Scientist: What surface of the target does this antibody cover, and what do we start from?

Colleague: The target is a DUF2262 domain-containing protein from Bacillota. The heavy-chain and light-chain variable domains together cover a patch made of helices and nearby loops. It mixes greasy side chains with both positive and negative ones, so shape and charge both matter.

Target sequence: MNLRYVKGSYIDEIPVEGRPVLFVLEGLEEGRCKEAKTYSEAVWEWILSHRLRVMAHAPLLAKFKNERWRNDGEPEITADQIRAYLERINSVYVTYNGDFDVFFATNEIFGDYAIVITMSRDYQFKGLRLL

Starting antibody, heavy-chain then light-chain: VH: DVQLQESGPSLVKPSQTLSLTCSVTGDSVTSDFWSWIRKFPGNRLEYMGYVALDGSTVYNPSLKSRISITRDTSKNQYYLDLNSVTTEDTATYYCANDLLDYWGQGTLVTVSA VL: DIVLTQSPATLSVTPGNSVSLSCRASQSVFNFLHWYQQKSHESPRLLIKFANQLVSGIPSRFSGSGSGTDFTLSINSVETEDFGMYFCQQARTELYTFGGGTKLEIK

Residues are numbered sequentially along each chain. The structures are computed, and so is every verdict on whether a swap raises, lowers or preserves binding; nothing here is measured.

Scientist: First mutant: light-chain Q53D, in CDR-L2. Describe the change in predicted affinity.

Colleague: Predicted affinity rises, so D53 joins the working design. Q53 makes only slight contact with target R121 and D122. D53 forms a salt bridge with R121, which probably outweighs its sitting near the like-charged D122. Heavy-chain F33 also gains contact with target A56.

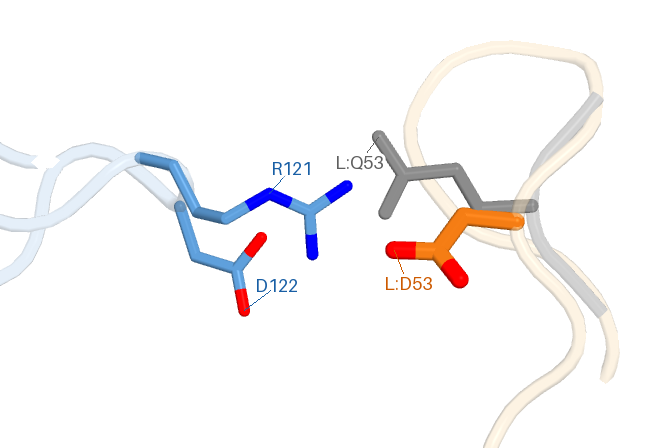
Light-chain Q53D, with the old side chain gray, the new one orange and target residues R121 and D122 blue. Only one of the repeated predictions is pictured each time, with dashes for its possible hydrogen bonds; the text follows the consensus of the predictions, so the two can differ.

Scientist: Next, heavy-chain D98T + light-chain R92G, one swap in each CDR3. Before I put them on the order sheet, tell me: do they hurt binding to the target?

Colleague: Yes, predicted binding suffers badly, and the working design stays put. D98 pairs with target R53, and R92 with target E45. Neither T98 nor G92 carries a charge, so losing both salt bridges is a likely reason. The mutant's placement is unreliable, and the two effects can't be separated.

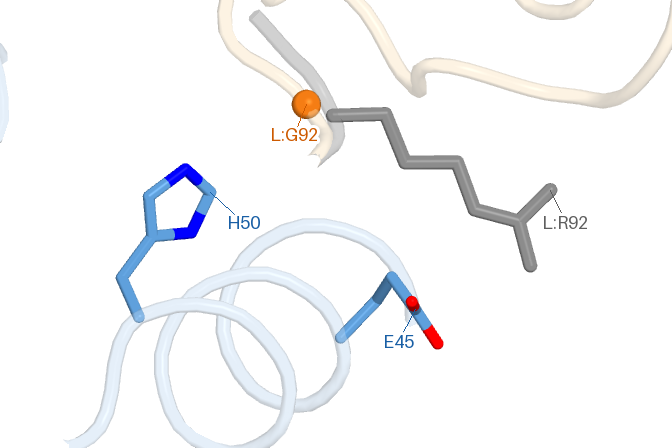
Light-chain R92G, laid onto the earlier design's pose, near target E45 and H50.

Scientist: Could light-chain F32W + A91N, in CDR-L1 and CDR-L3, cost the binder some of its grip on the target?

Colleague: Yes, the grip is predicted to loosen greatly; neither swap is kept. F32 nestles against target A42, W46 and Y123, while A91 hydrogen-bonds to H50 through its backbone. The larger W32 may not fit that space, but the model gives no dependable pose, and N91 could share the blame.

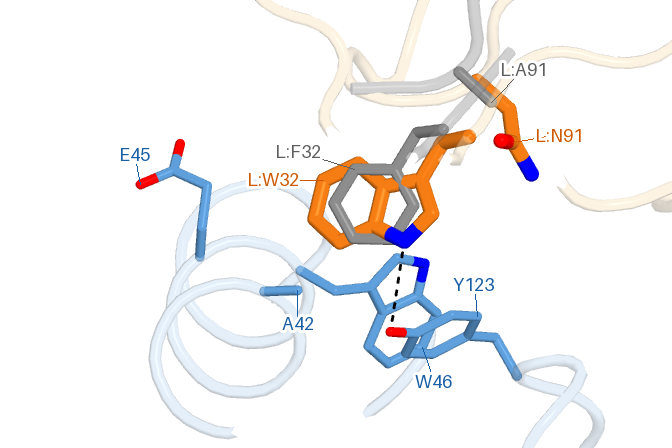
Light-chain F32W and A91N, with target A42, E45, W46 and Y123.

Scientist: Explain what heavy-chain S56V + light-chain R92T, in CDR-H2 and CDR-L3, does to binding.

Colleague: It impairs predicted binding severely, so the working design is unchanged. S56 touches target L52, and R92 holds E45 by a salt bridge. T92 can't replace that charge, which may explain part of the loss. V56 is not cleared either, since the pair is tested together and its pose is uncertain.

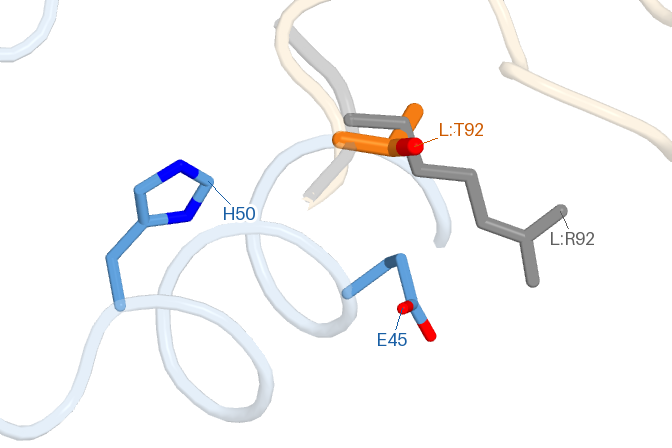
Light-chain R92T, near target E45 and H50.

Scientist: Does heavy-chain D98G + light-chain F30V, in CDR-H3 and CDR-L1, reduce the binder's affinity for the target?

Colleague: Yes, predicted affinity drops a long way, and both swaps are dropped. D98 has its salt bridge to target R53; F30 lies against E41, A42 and E45. G98 has no charge and V30 is smaller, so both contacts plausibly shrink. With no reliable pose, the split between them is unknown.

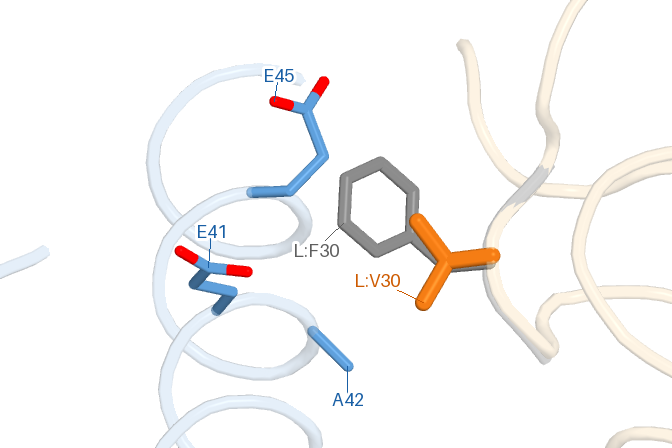
Light-chain F30V, laid onto the earlier design's pose, with target E41, A42 and E45.

Scientist: Could light-chain T93S + Y96D, both in CDR-L3, weaken the interaction with the target?

Colleague: Yes, it likely weakens it, by the predictions, and the working design stands. S93 keeps the same faint contact with target H50 that T93 has. Y96 hydrogen-bonds to R53, whereas D96 finds no steady partner. That lost bond is the likelier cause, though the swaps aren't tested apart. Contacts from heavy-chain F33 and D98 and light-chain R92 thin out too.

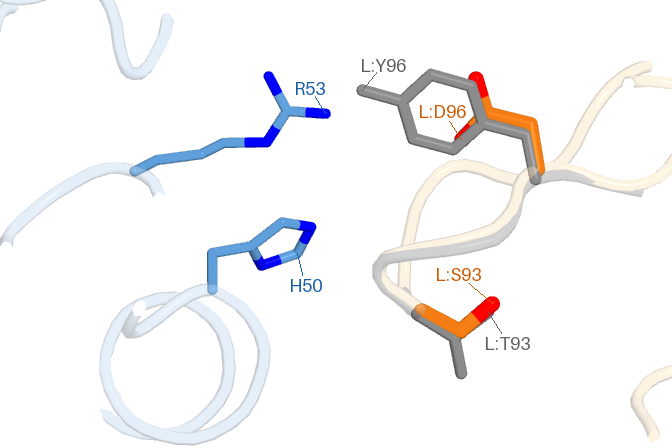
Light-chain T93S and Y96D, with target H50 and R53.

Scientist: Now heavy-chain Y50L + light-chain A91S, in CDR-H2 and CDR-L3. Describe the change in predicted affinity.

Colleague: Predicted affinity rises by a large margin, and both swaps enter the working design. The contacts don't explain it. Y50 rests on target L52 and R53, while L50 only grazes L52. S91 keeps the backbone hydrogen bond to H50. Heavy-chain D98 even loses some packing on R53. Which swap helps remains open.

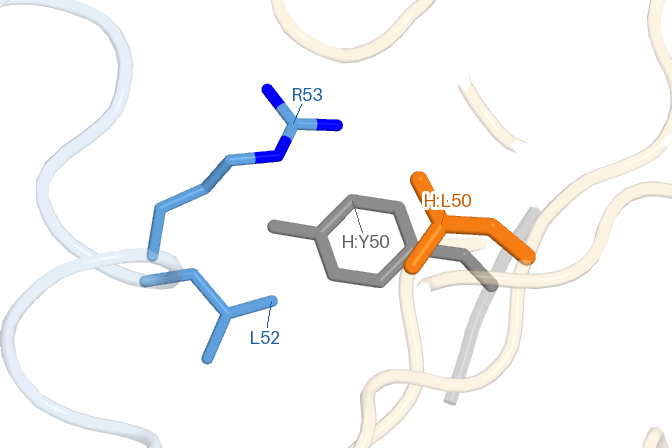
Heavy-chain Y50L, with target L52 and R53.

Scientist: Heavy-chain D54F, in CDR-H2, goes in alone. Before I put it on the order sheet, tell me: does it hurt binding to the target?

Colleague: Yes, predicted binding suffers, so D54 stays. D54 touches target A56 and P59 and makes a salt bridge with R83. F54 keeps both neighbors and adds L52, but it has no charge for R83. The extra greasy contact apparently doesn't repay the lost salt bridge.

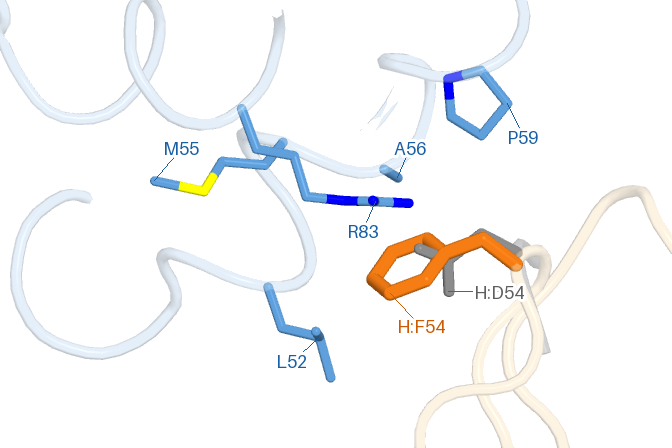
Heavy-chain D54F, with target L52, M55, A56, P59 and R83.

Scientist: Could light-chain F32G + E94R, in CDR-L1 and CDR-L3, cost the binder some of its grip on the target?

Colleague: Yes, the predicted grip loosens greatly, and neither swap carries forward. F32 fills space beside target A42, W46 and Y123; E94 sits against H50. G32 has no side chain to fill that space, a probable contributor. R94 also reverses a charge close to target R53, but without a trustworthy pose its share is unclear.

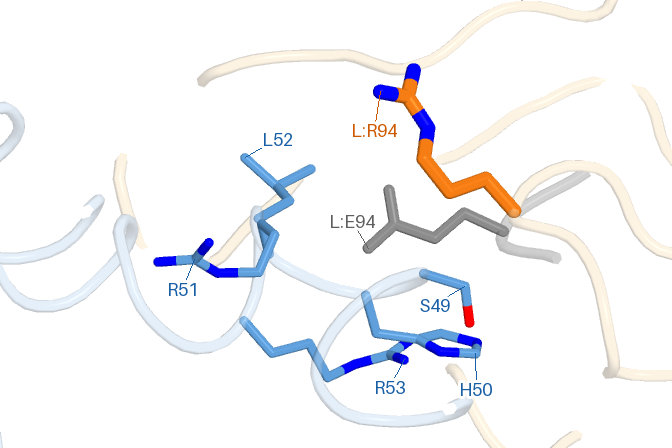
Light-chain E94R, laid onto the earlier design's pose, with target S49, H50, R51, L52 and R53.

Scientist: Explain what heavy-chain F33W + light-chain F30D, in CDR-H1 and CDR-L1, does to binding.

Colleague: It impairs predicted binding severely; the working design keeps both phenylalanines. F33 covers target L52, R53 and A56, and F30 covers E41, A42 and E45. D30 would put a negative charge beside two acidic residues, a plausible source of trouble. W33 is bulkier and may fit poorly, but the pose is too uncertain to say.

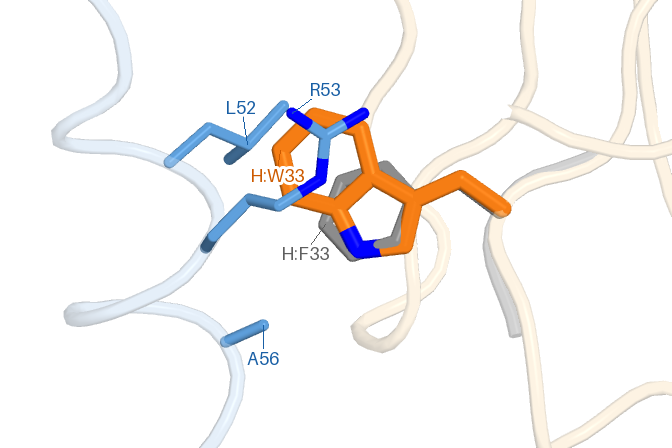
Heavy-chain F33W, laid onto the earlier design's pose, with target L52, R53 and A56.

Scientist: Light-chain R92S, in CDR-L3, by itself: does it reduce the binder's affinity for the target?

Colleague: No, predicted affinity seems steady, so the working design keeps R92. R92 has a salt bridge to target E45 and a backbone hydrogen bond to S49; S92 only brushes S49 and H50. Light-chain E94 gains packing on L52, which may compensate. The E45 salt bridge looks less essential than its chemistry suggests.

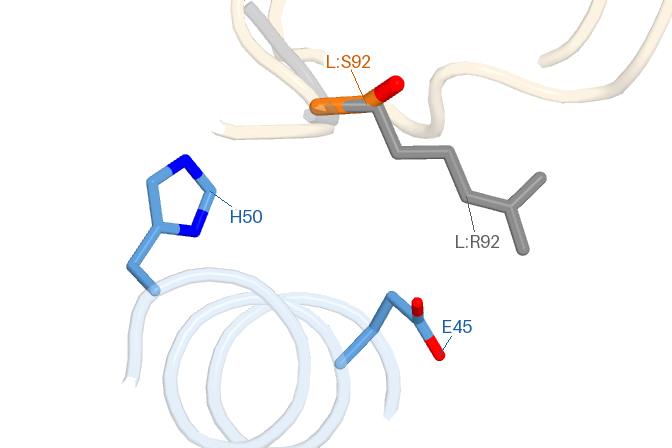
Light-chain R92S, near target E45 and H50.

Scientist: Could heavy-chain F33N + L99K, in CDR-H1 and CDR-H3, weaken the interaction with the target?

Colleague: Yes, it likely weakens it a great deal, by the predictions, and both swaps are left out. F33 covers target L52, R53 and A56, while the small, polar N33 scarcely meets R53. That lost greasy cover is a likely cause. K99 still contacts Q124, as L99 does, but it isn't tested alone. Light-chain D53 also loses its salt bridge with R121.

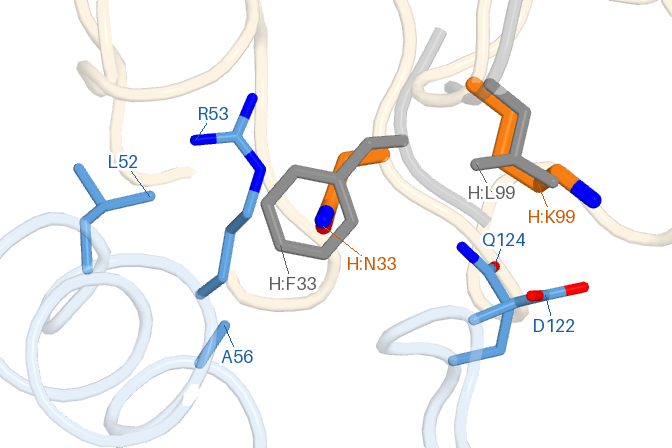
Heavy-chain F33N and L99K, with target L52, R53, A56, D122 and Q124.

Scientist: Heavy-chain S56R + L99Y, in CDR-H2 and CDR-H3. Describe the change in predicted affinity.

Colleague: Predicted affinity rises, and both swaps join the working design. S56 barely meets target L52; R56 packs on L52 and R83, despite sharing R83's charge. L99 touches only Q124, while Y99 adds packing on Y123 and a hydrogen bond to its backbone. The added contacts probably help, but credit can't be divided.

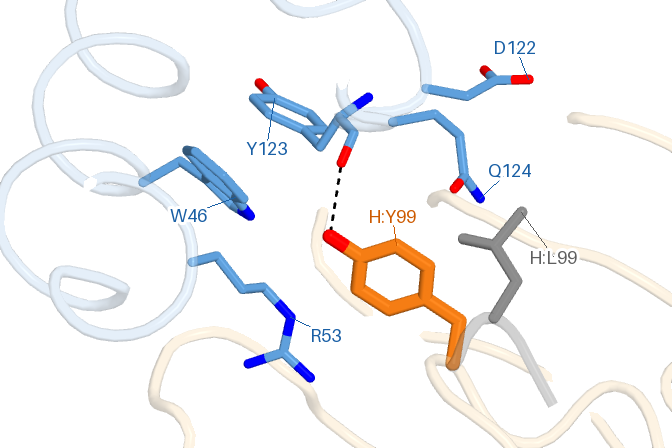
Heavy-chain L99Y, with target W46, R53, D122, Y123 and Q124.

Scientist: Heavy-chain L53I, in CDR-H2. Before I put it on the order sheet, tell me: does it hurt binding to the target?

Colleague: No, it's predicted to be essentially neutral, and the working design keeps L53. L53 packs on target A56 and H57; I53 keeps A56 but loses H57. The two side chains are similarly sized and greasy, which probably explains the small effect.

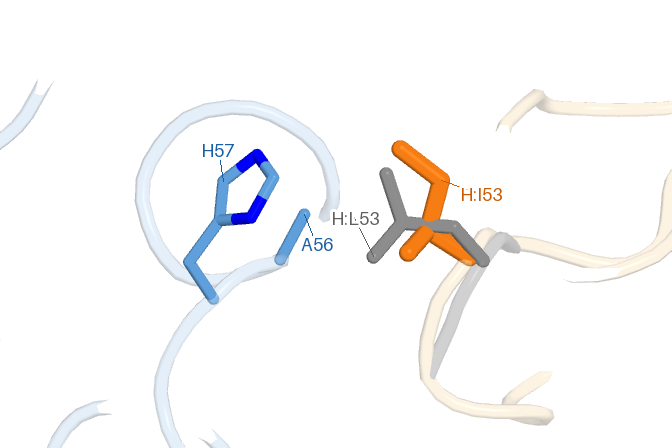
Heavy-chain L53I, with target A56 and H57.

Scientist: Could heavy-chain D98G + Y99P, both in CDR-H3, cost the binder some of its grip on the target?

Colleague: Yes, the predicted grip loosens greatly, and neither swap is kept. D98 has a salt bridge with target R53, and G98 has no steady contact. Y99 holds Y123 and Q124; P99 hardly reaches Q124 and can't make the side-chain hydrogen bond. Both losses likely matter, in unknown proportions.

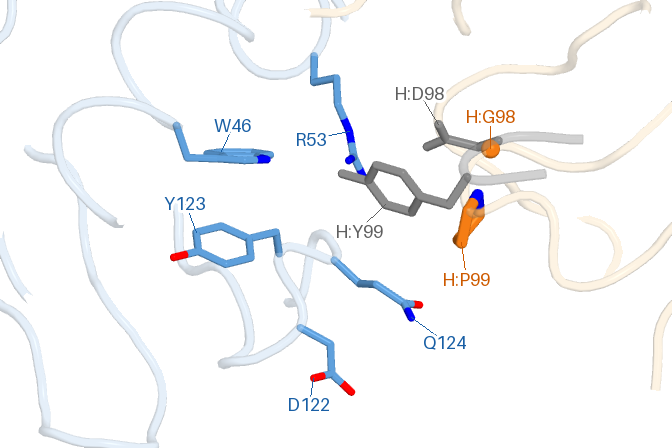
Heavy-chain Y99P and D98G, with target W46, R53, D122, Y123 and Q124.

Scientist: So which design comes out on top?

Colleague: The working design with light-chain D53 and S91 and heavy-chain L50, R56 and Y99. It is predicted to bind far better than the start; whether it really binds is unknown.

Final antibody, heavy-chain then light-chain: VH: DVQLQESGPSLVKPSQTLSLTCSVTGDSVTSDFWSWIRKFPGNRLEYMGLVALDGRTVYNPSLKSRISITRDTSKNQYYLDLNSVTTEDTATYYCANDYLDYWGQGTLVTVSA VL: DIVLTQSPATLSVTPGNSVSLSCRASQSVFNFLHWYQQKSHESPRLLIKFANDLVSGIPSRFSGSGSGTDFTLSINSVETEDFGMYFCQQSRTELYTFGGGTKLEIK

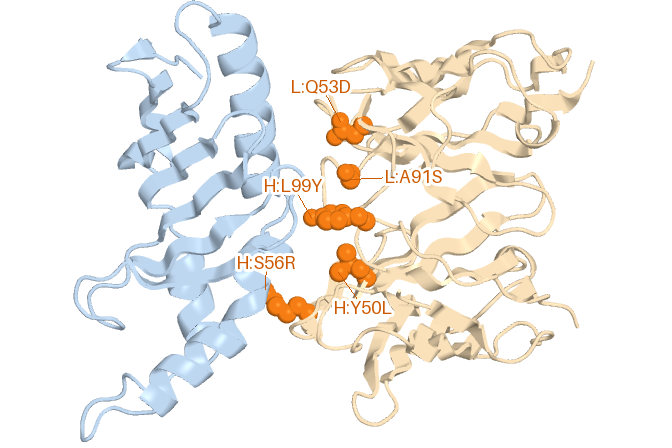
The whole final complex, with the target pale blue, the binder pale orange and the side chains that differ from the start as orange spheres.

Scientist: What does this target want from a binder?

Colleague: The predictions favor aromatic rings at heavy-chain F33, over target L52, R53 and A56, and at light-chain F30 and F32, along the helix with A42. Size seems to matter too: tryptophan fares badly at 33 and 32, though only in paired swaps.

They also favor acids facing the target's arginines: heavy-chain D54 for R83, heavy-chain D98 for R53 and light-chain D53 for R121. Only D54 and D53 are tested alone; every D98 swap comes with another. Light-chain Y96 should keep its hydrogen bond to R53, and light-chain E94 its negative charge near R53, again on paired evidence.

Heavy-chain Y99 suits the Y123 and Q124 loop, and R56 suits L52, but they arrive together. The L50 and S91 pair is favored without a clear reason. Heavy-chain 53 accepts leucine or isoleucine. Light-chain R92 tolerates serine alone, so its losses to glycine and threonine may owe much to their partners.

What to avoid: uncharged side chains at 54, acids beside E41 and E45, and small or polar replacements for the buried aromatics.